# Fitting a helical minibinder to a charged and uneven enzyme surface

How does a small helical protein grip a surface where acidic side chains, exposed backbone and nonpolar rings lie close together? Charges need partners, buried polar groups need hydrogen bonds, and the rings need something to pack against. That was the problem posed by this site on bacterial 2-amino-4-hydroxy-6-hydroxymethyldihydropteridine diphosphokinase, an enzyme of folate synthesis.

The target sequence: MARALIGLGSNLGDGRQNLLAAWHQLGATPEINLDRLSQPYRSKPLGYDSPHWFTNAVGFVNTKLTPTTLLARLLAVEKALGRDRRIGLDRIIDLDLLDYDGRLVHEADLTLPHPGIPHRLFVLAPLARLAPDWRHPVYKESAAQLLARLHDPDQEATPLDWPAGEPRP

The starting binder, 64 residues long: MKLTNAEIIAIYDQVQRKELTRAEKLEKLRQVVESYEANGGEYRNRQVRKTAEQMVYEYRKMLQ

Predicted complex (target, then binder):
């Protein structure tokens, strides 16, 4: 069993419901056991112009799947939930493999740890709250330490609550 | 003129660390833009593609 960190994002439709749908569909995979899901965060789009703000979360799963097979499963969940219905760069759902047991992976189709982790508020903010014991496998720092060094006035992320009536993940 | 995945990631990390002057940052981002355009925006590694897209956007925004 390996512990993998997943990034989730949505800026079309009902963001919180889209993230929960993706999370639960991922957990329906027999080789994937859901561990923990962060609070959702509302974040400003990064790297392009859009009037649609994101809902973001991070979560841990335990899995016997290899990093490459896990990535393929994430892409399959995206497709099943409507990635093909996107317009421009906006997404009903976006799933990222961020970390896999601290392994360093440099493949043609996969890089781990995800290069965005130390620089993205919408990753670091939820991660710092979710897993104070997590450490970046290269920087050897916690998410809170990385967050304290992040200085980017163009980024904004604020916590939300999951919808009323949903079980806490 | 095309950058490797590792070179794109190294540039991204340098740019995000804020250790570069404005001129140095623009030159690094220009190299990414040149590589991105030479590659037609196509990357097998979608993490690298999204990282490059973010840097292209930042470069163009800095020139405005």
């Amino acid at each position: 069993m390996a512990r993998a960190l997943i990034g989730l994002g949505s800026n079309l439709g009902d963001g919180r419901q889209n993230l929960l749908a993706a999370w639960h569909q991922l957990g329906a995979t027999p080789e994937i056991n859901l561990d923990r899901l962060s609070q959702p965060y509302r974040s400003k789009p990064l790297g392009y112009d859009s009037p649609h703000w994101f809902t973001n979360a991070v979560g841990f799963v335990n899995t016997k799947l290899t990093p490459t097979t896990l990535l393929a499963r994430l892409l399959a969940v995206e497709k099943a939930l409507g990635r093909d219905r996107r317009i421009g760069l906006d997404r009903i759902i976006d799933l990222d493999l961020l970390d896999y047991d601290g392994r360093l992976v440099h493949e043609a189709d996969l890089t781990l740890p995800h290069p965005g982790i130390p620089h993205r508020l919408f990753v670091l903010a939820p991660l710092a709250r979710l897993a104070p014991d997590w450490r970046h496998p290269v920087y050897k720092e916690s998410a809170a330490q990385l967050l304290a060094r992040l200085h980017d006035p163009d980024q904004e992320a604020t916590p939300l609550d999951w919808p009323a009536g949903e079980p806490r993940p | 003129m095309k950058l490797t995945n590792a070179e794109i990631i190294a540039i991204y990390d340098q740019v995000q660390r804020k250790e570069l002057t404005r001129a140095e940052k623009l030159e690094k981002l220009r190299q990414v833009v040149e590589s991105y355009e030479a590659n037609g925006g196509e990357y097998r590694n979608r993490q690298v593609r999204k990282t490059a897209e973010q840097m292209v956007y930042e470069y163009r925004k800095m020139l405005q």

Every structure here, and every gain, loss or tie, was a computational estimate and not a measurement.

At the start, the binder's first helix lay against target P115 and H119, while its third ran from the acidic E78, D94 and D96 to the loop around target Y48. Each mutant was built on the best design so far, the incumbent, and compared with it.

## The outer surface and the face toward P115

We begin with T to S at position 4, K to L at 28, Q to R at 31 and S to D at 35. The calculation was indifferent, and the starting design stayed. None of these positions held a steady contact before or after. Elsewhere, binder R44 settled against target A108, while binder K50 lost its salt bridge to D96.

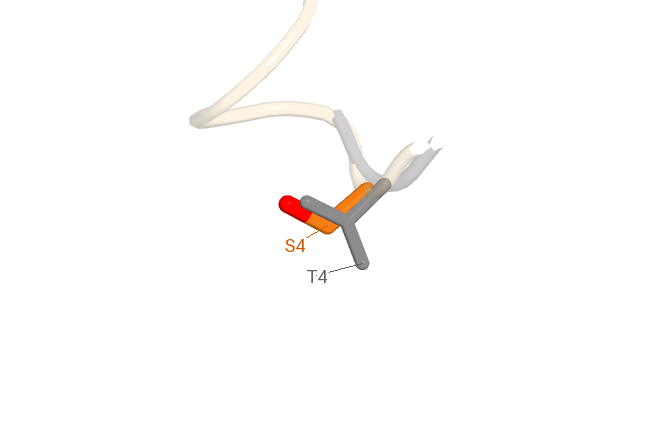
T to S at position 4, with no target residue near enough to draw; in close-ups, old side chains are gray, new ones orange and target residues blue. Each close-up shows one of several predicted models, with close polar atoms joined by dashes; the text counts only contacts that most of the models share.

Next came D to H at position 13, Q to M at 16 and E to R at 53. This mutant ranked higher and became the incumbent. Binder D13 had hydrogen-bonded to target H119 and Y139; histidine kept the H119 bond and added packing on P115. M16 lay against H119, as glutamine had, and R53 reached target L89, whereas glutamate had only grazed G47. Extra nonpolar contact plausibly helped, though no single mutation could claim the credit.

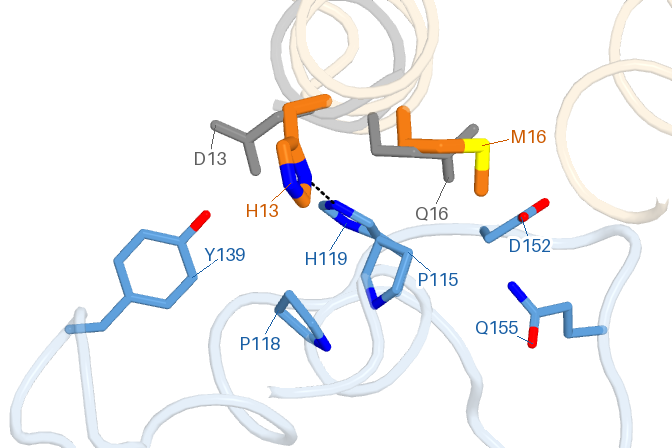
D to H at position 13 and Q to M at 16, near target P115, H119 and Y139.

With T to L at position 51 and V to I at 56, the binder was predicted to bind more tightly, and both mutations were kept. Threonine had hardly reached target P115, but leucine packed against it, a natural match for proline's hydrocarbon ring. Position 56 made no lasting contact either way, and binder R53 slipped off L89. Leucine seemed the likelier contributor, although it was not tested alone.

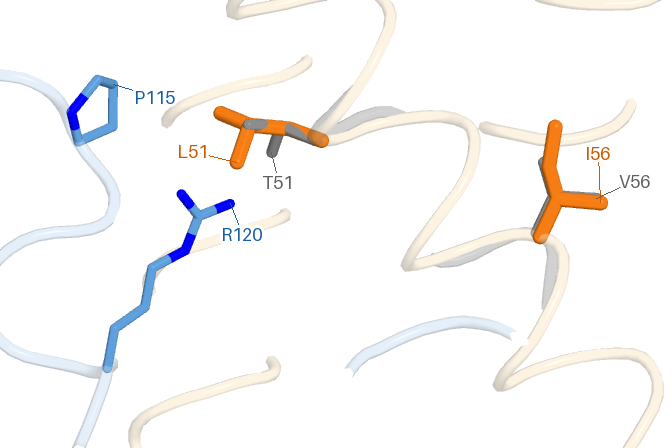
T to L at position 51 and V to I at 56, with target P115 and R120.

## The strand at T111 and the acidic patch

Then we had Y to N at position 12, R to L at 44 and Q to N at 47. The calculation strongly disfavored them and could not place the binder reliably. In the incumbent, Y12 covered target P115, G116 and H119, while Q47 hydrogen-bonded to the backbone of T111 and packed on T111 and H114. R44 was marginal. Asparagine lacks tyrosine's ring and is a carbon shorter than glutamine, so either contact could have failed.

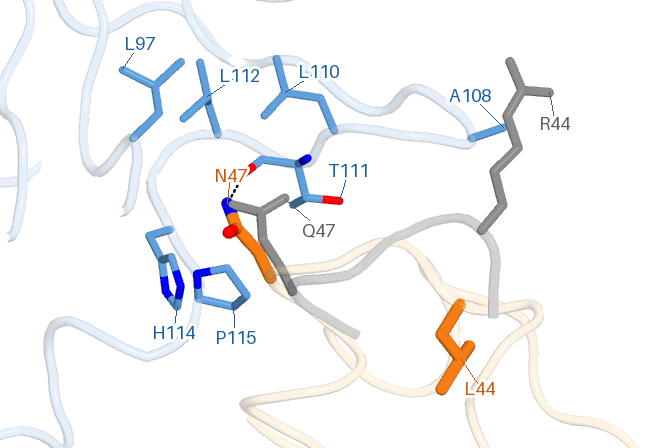
Q to N at position 47 and R to L at 44, near target A108, T111 and H114.

N to L at position 45, Q to K at 47 and V to Q at 48 ranked far lower, again without a dependable binding arrangement. Binder N45 had packed on target D109 and hydrogen-bonded to T111, a bond leucine's side chain cannot make. Lysine replaced the neutral amide of Q47 with a charge, and V48 had only skimmed T111. Both bonds to that threonine were probably at risk.

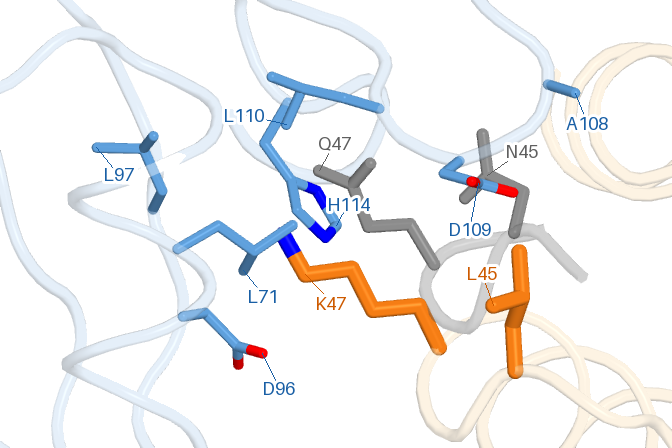
Q to K at position 47 and N to L at 45, near target D109, L110 and H114.

The mutant with R to Y at position 17 and R to S at 46 was predicted to bind much more weakly. Tyrosine preserved arginine's hydrogen bond to target Y139 and added packing on H119. Serine, however, lost everything R46 had provided: packing on target L75 and salt bridges to E78 and D94. That pointed to position 46, where a long, positive side chain could serve both the leucine and the acids.

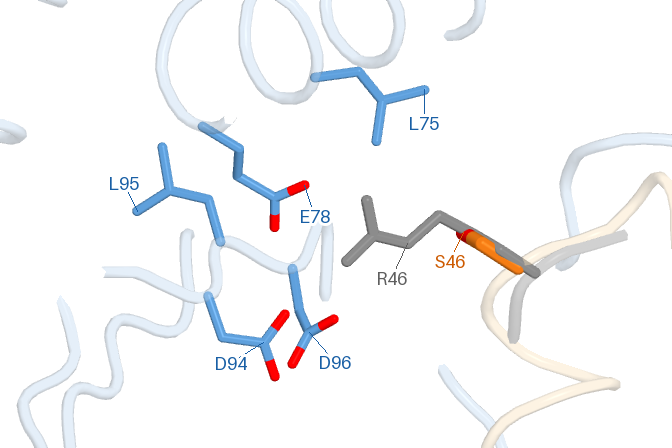
R to S at position 46, facing target L75, E78, D94 and D96.

Pairing R to Y at position 17 with Q to F at 47 also ranked far below the incumbent. This time no trustworthy complex emerged. Since Y17 had been accommodated in the previous model, suspicion fell on phenylalanine, which is bulky and cannot reproduce glutamine's bond to the target backbone.

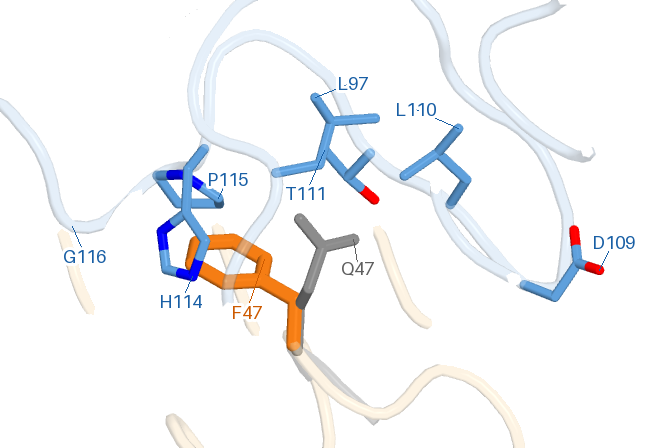
Q to F at position 47, overlaid on the incumbent's pose near target T111, H114 and P115.

## Around H119

Now take Y to L at position 12, M to R at 16, R to F at 44 and Y to F at 57. This combination was heavily disfavored by the calculation. L12 retained only H119 of tyrosine's target partners. R16 still lay on H119, and F44 had no stable partner. F57 kept its packing on target G47, Y48 and D49 but, lacking a hydroxyl, lost the bond to D49. Binder H13 and R17 also lost their hydrogen bonds, so the damage was widespread.

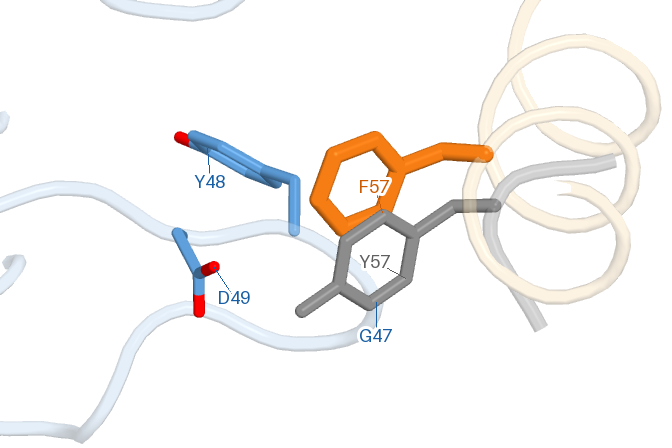
Y to F at position 57, beside target G47, Y48 and D49.

Y to L at position 12 with R to A at 44 ranked much lower too. Alanine brushed target A108 and D109 just as arginine had. Leucine touched P115 and H119 but missed G116. Binder R17 left Y139 for P118 and H119, approaching the like charge of target R149, and binder K18 lost a salt bridge to D152. I would infer that tyrosine's broad ring helped seat this helix.

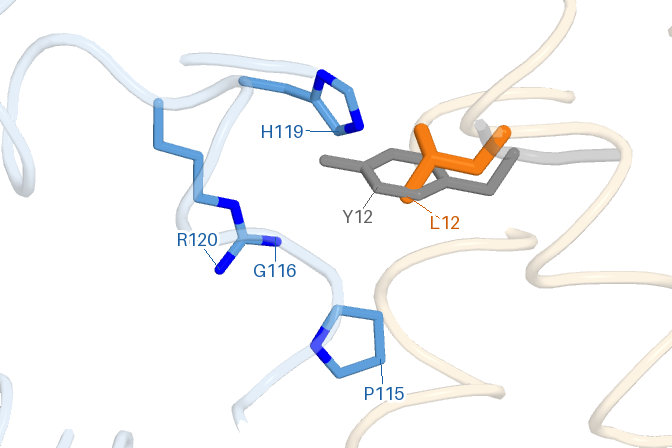
Y to L at position 12, against target P115, G116 and H119.

K to P at position 2, R to N at 17, T to S at 21 and A to S at 52 were favored by the calculation, giving a new incumbent. The contacts did not explain why. N17 gave up the bond to target Y139 and only grazed H119, binder K18 lost its bridge to D152, and the other mutated positions had no steady partners.

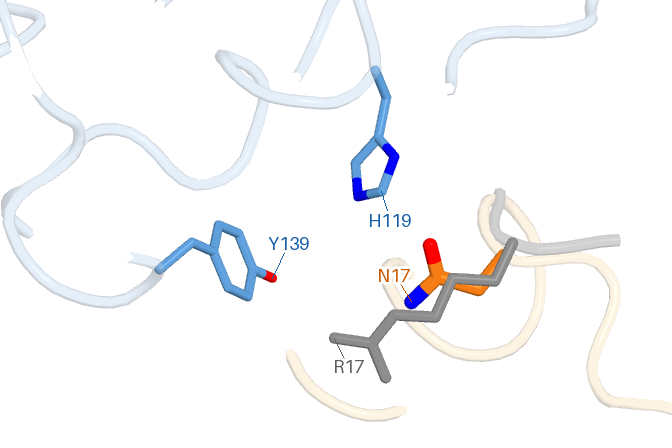
R to N at position 17, near target H119 and Y139.

## The third helix and its surroundings

Next were I to H at position 9, Q to M at 47, R to E at 53 and Y to L at 57. Predicted binding fell sharply, with no convincing placement. I9 had packed on target T111 and P115, R53 had returned to L89, and Y57 had covered the Y48 loop. Methionine roughly matches glutamine's size but lacks its amide. That fitted a need for the bond to T111, though any of these mutations could have contributed.

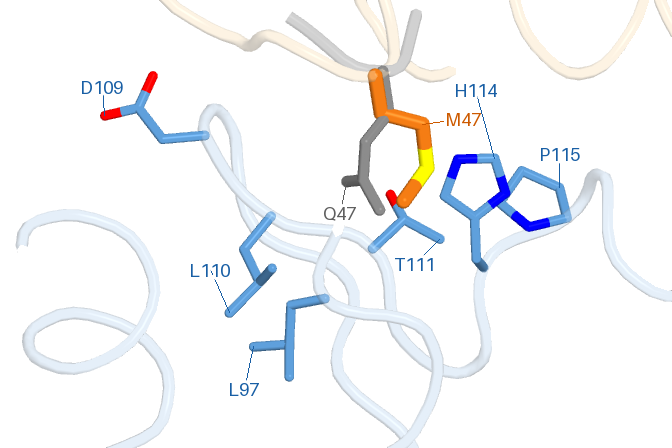
Q to M at position 47, near target T111, H114 and P115.

A mutant carrying K to E at position 18, R to N at 53 and Y to F at 57 ranked lower. Glutamate lost lysine's hydrogen bond to the backbone of target H151, and the shorter asparagine left L89, only brushing G47. Phenylalanine again kept the packing but not the bond to D49. A new salt bridge from binder K61 to target D154 apparently did not compensate.

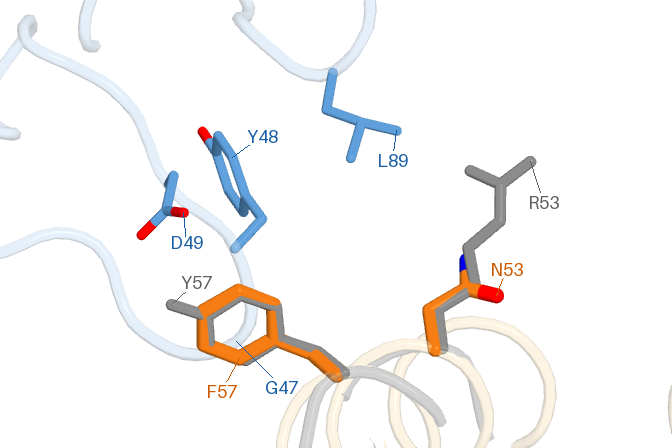
Y to F at position 57 and R to N at 53, with target G47, Y48, D49 and L89.

V to A at position 33 and N to L at 39 left the ranking essentially level, and the incumbent stood. Both lay in the second helix, without steady target contacts before or after. Binder R53 drew near target R91, a like charge, at no evident cost.

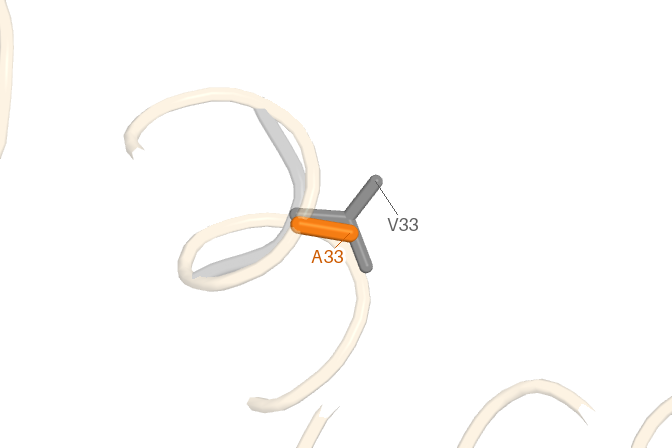
V to A at position 33, with no target residue close enough to show.

## The acidic patch and its flanks

For N to G at position 5, K to P at 18, R to E at 46 and Y to Q at 57, the prediction was much weaker binding. G5 and P18 lost the bonds to the backbones of target A108 and H151. E46 still touched L75, but put a negative charge among acids and lost the salt bridges. The binder shifted, with its K50 reaching target E78 and its Q57 lying on Y48 and L89. Charge repulsion may have driven that move.

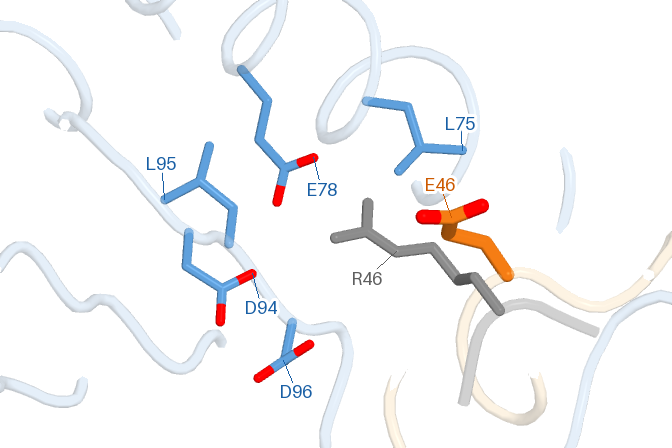
R to E at position 46, facing target L75, E78, D94 and D96.

The calculation strongly disfavored K to R at position 18, R to V at 46, L to K at 51 and R to Y at 53. With no reliable pose, we could reason only from the old contacts. Valine could not replace the salt bridges of R46, and lysine brought charge to where leucine had met target P115. The contacts with target H151 and L89 were also at stake.

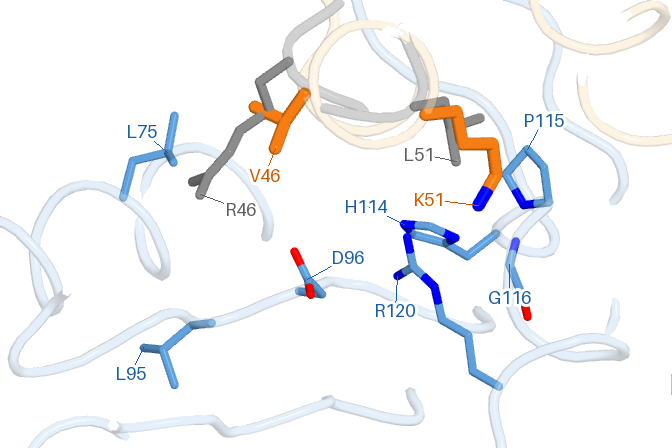
R to V at position 46 and L to K at 51, overlaid on the incumbent's pose near target L75, D96 and P115.

N to R at position 5, Y to E at 12 and R to Y at 46 ranked far lower, and the binder's position was unresolved. N5 had bonded to the backbone of target A108. Glutamate removed the ring that covered P115 and H119, while tyrosine at 46 offered bulk without a positive charge for E78 and D94.

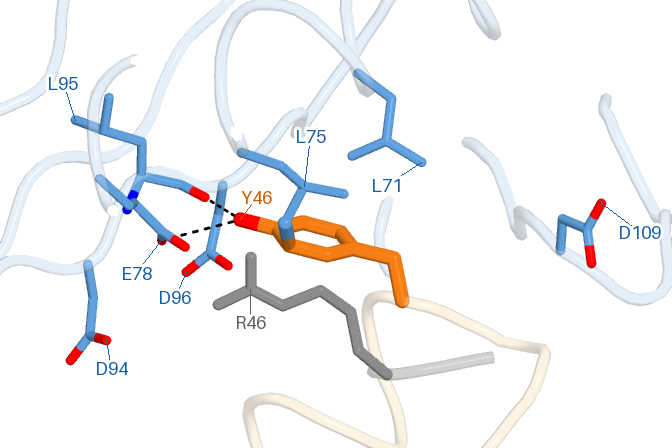
R to Y at position 46, among target L75, E78, D94 and D96.

## What the target wants

The best design combined the mutations at positions 13, 16 and 53, at 51 and 56, and at 2, 17, 21 and 52. It ranked far above the start, with a confidently predicted interface.

Its sequence: MPLTNAEIIAIYHQVMNKELSRAEKLEKLRQVVESYEANGGEYRNRQVRKLSRQMIYEYRKMLQ

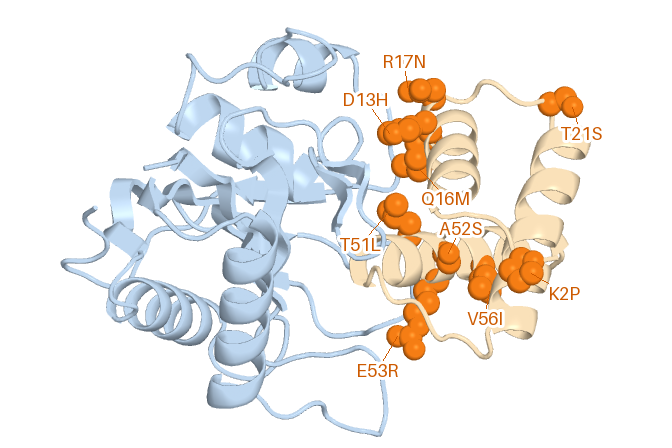
The final complex, with the target pale blue, the binder pale orange and side chains that differ from the start as orange spheres.

The predictions favored a long, positive side chain at binder position 46, reaching target E78 and D94, with K50 alongside bridging D94 and D96. They favored glutamine at 47 and asparagine at 45 for hydrogen bonding to T111. Around target P115 and H119, they favored rings and nonpolar side chains: binder I9, Y12, H13, M16 and L51. At the edges, the preferred design used K18 for the H151 backbone, R53 for L89, and Y57, hydroxyl included, for the Y48 loop.

The calculations argued against removing or reversing the charge at 46, replacing the glutamine at 47, or shrinking the tyrosine at 12. Every mutant that did so ranked far lower, though each also carried other mutations. Changes to the second helix made little predicted difference.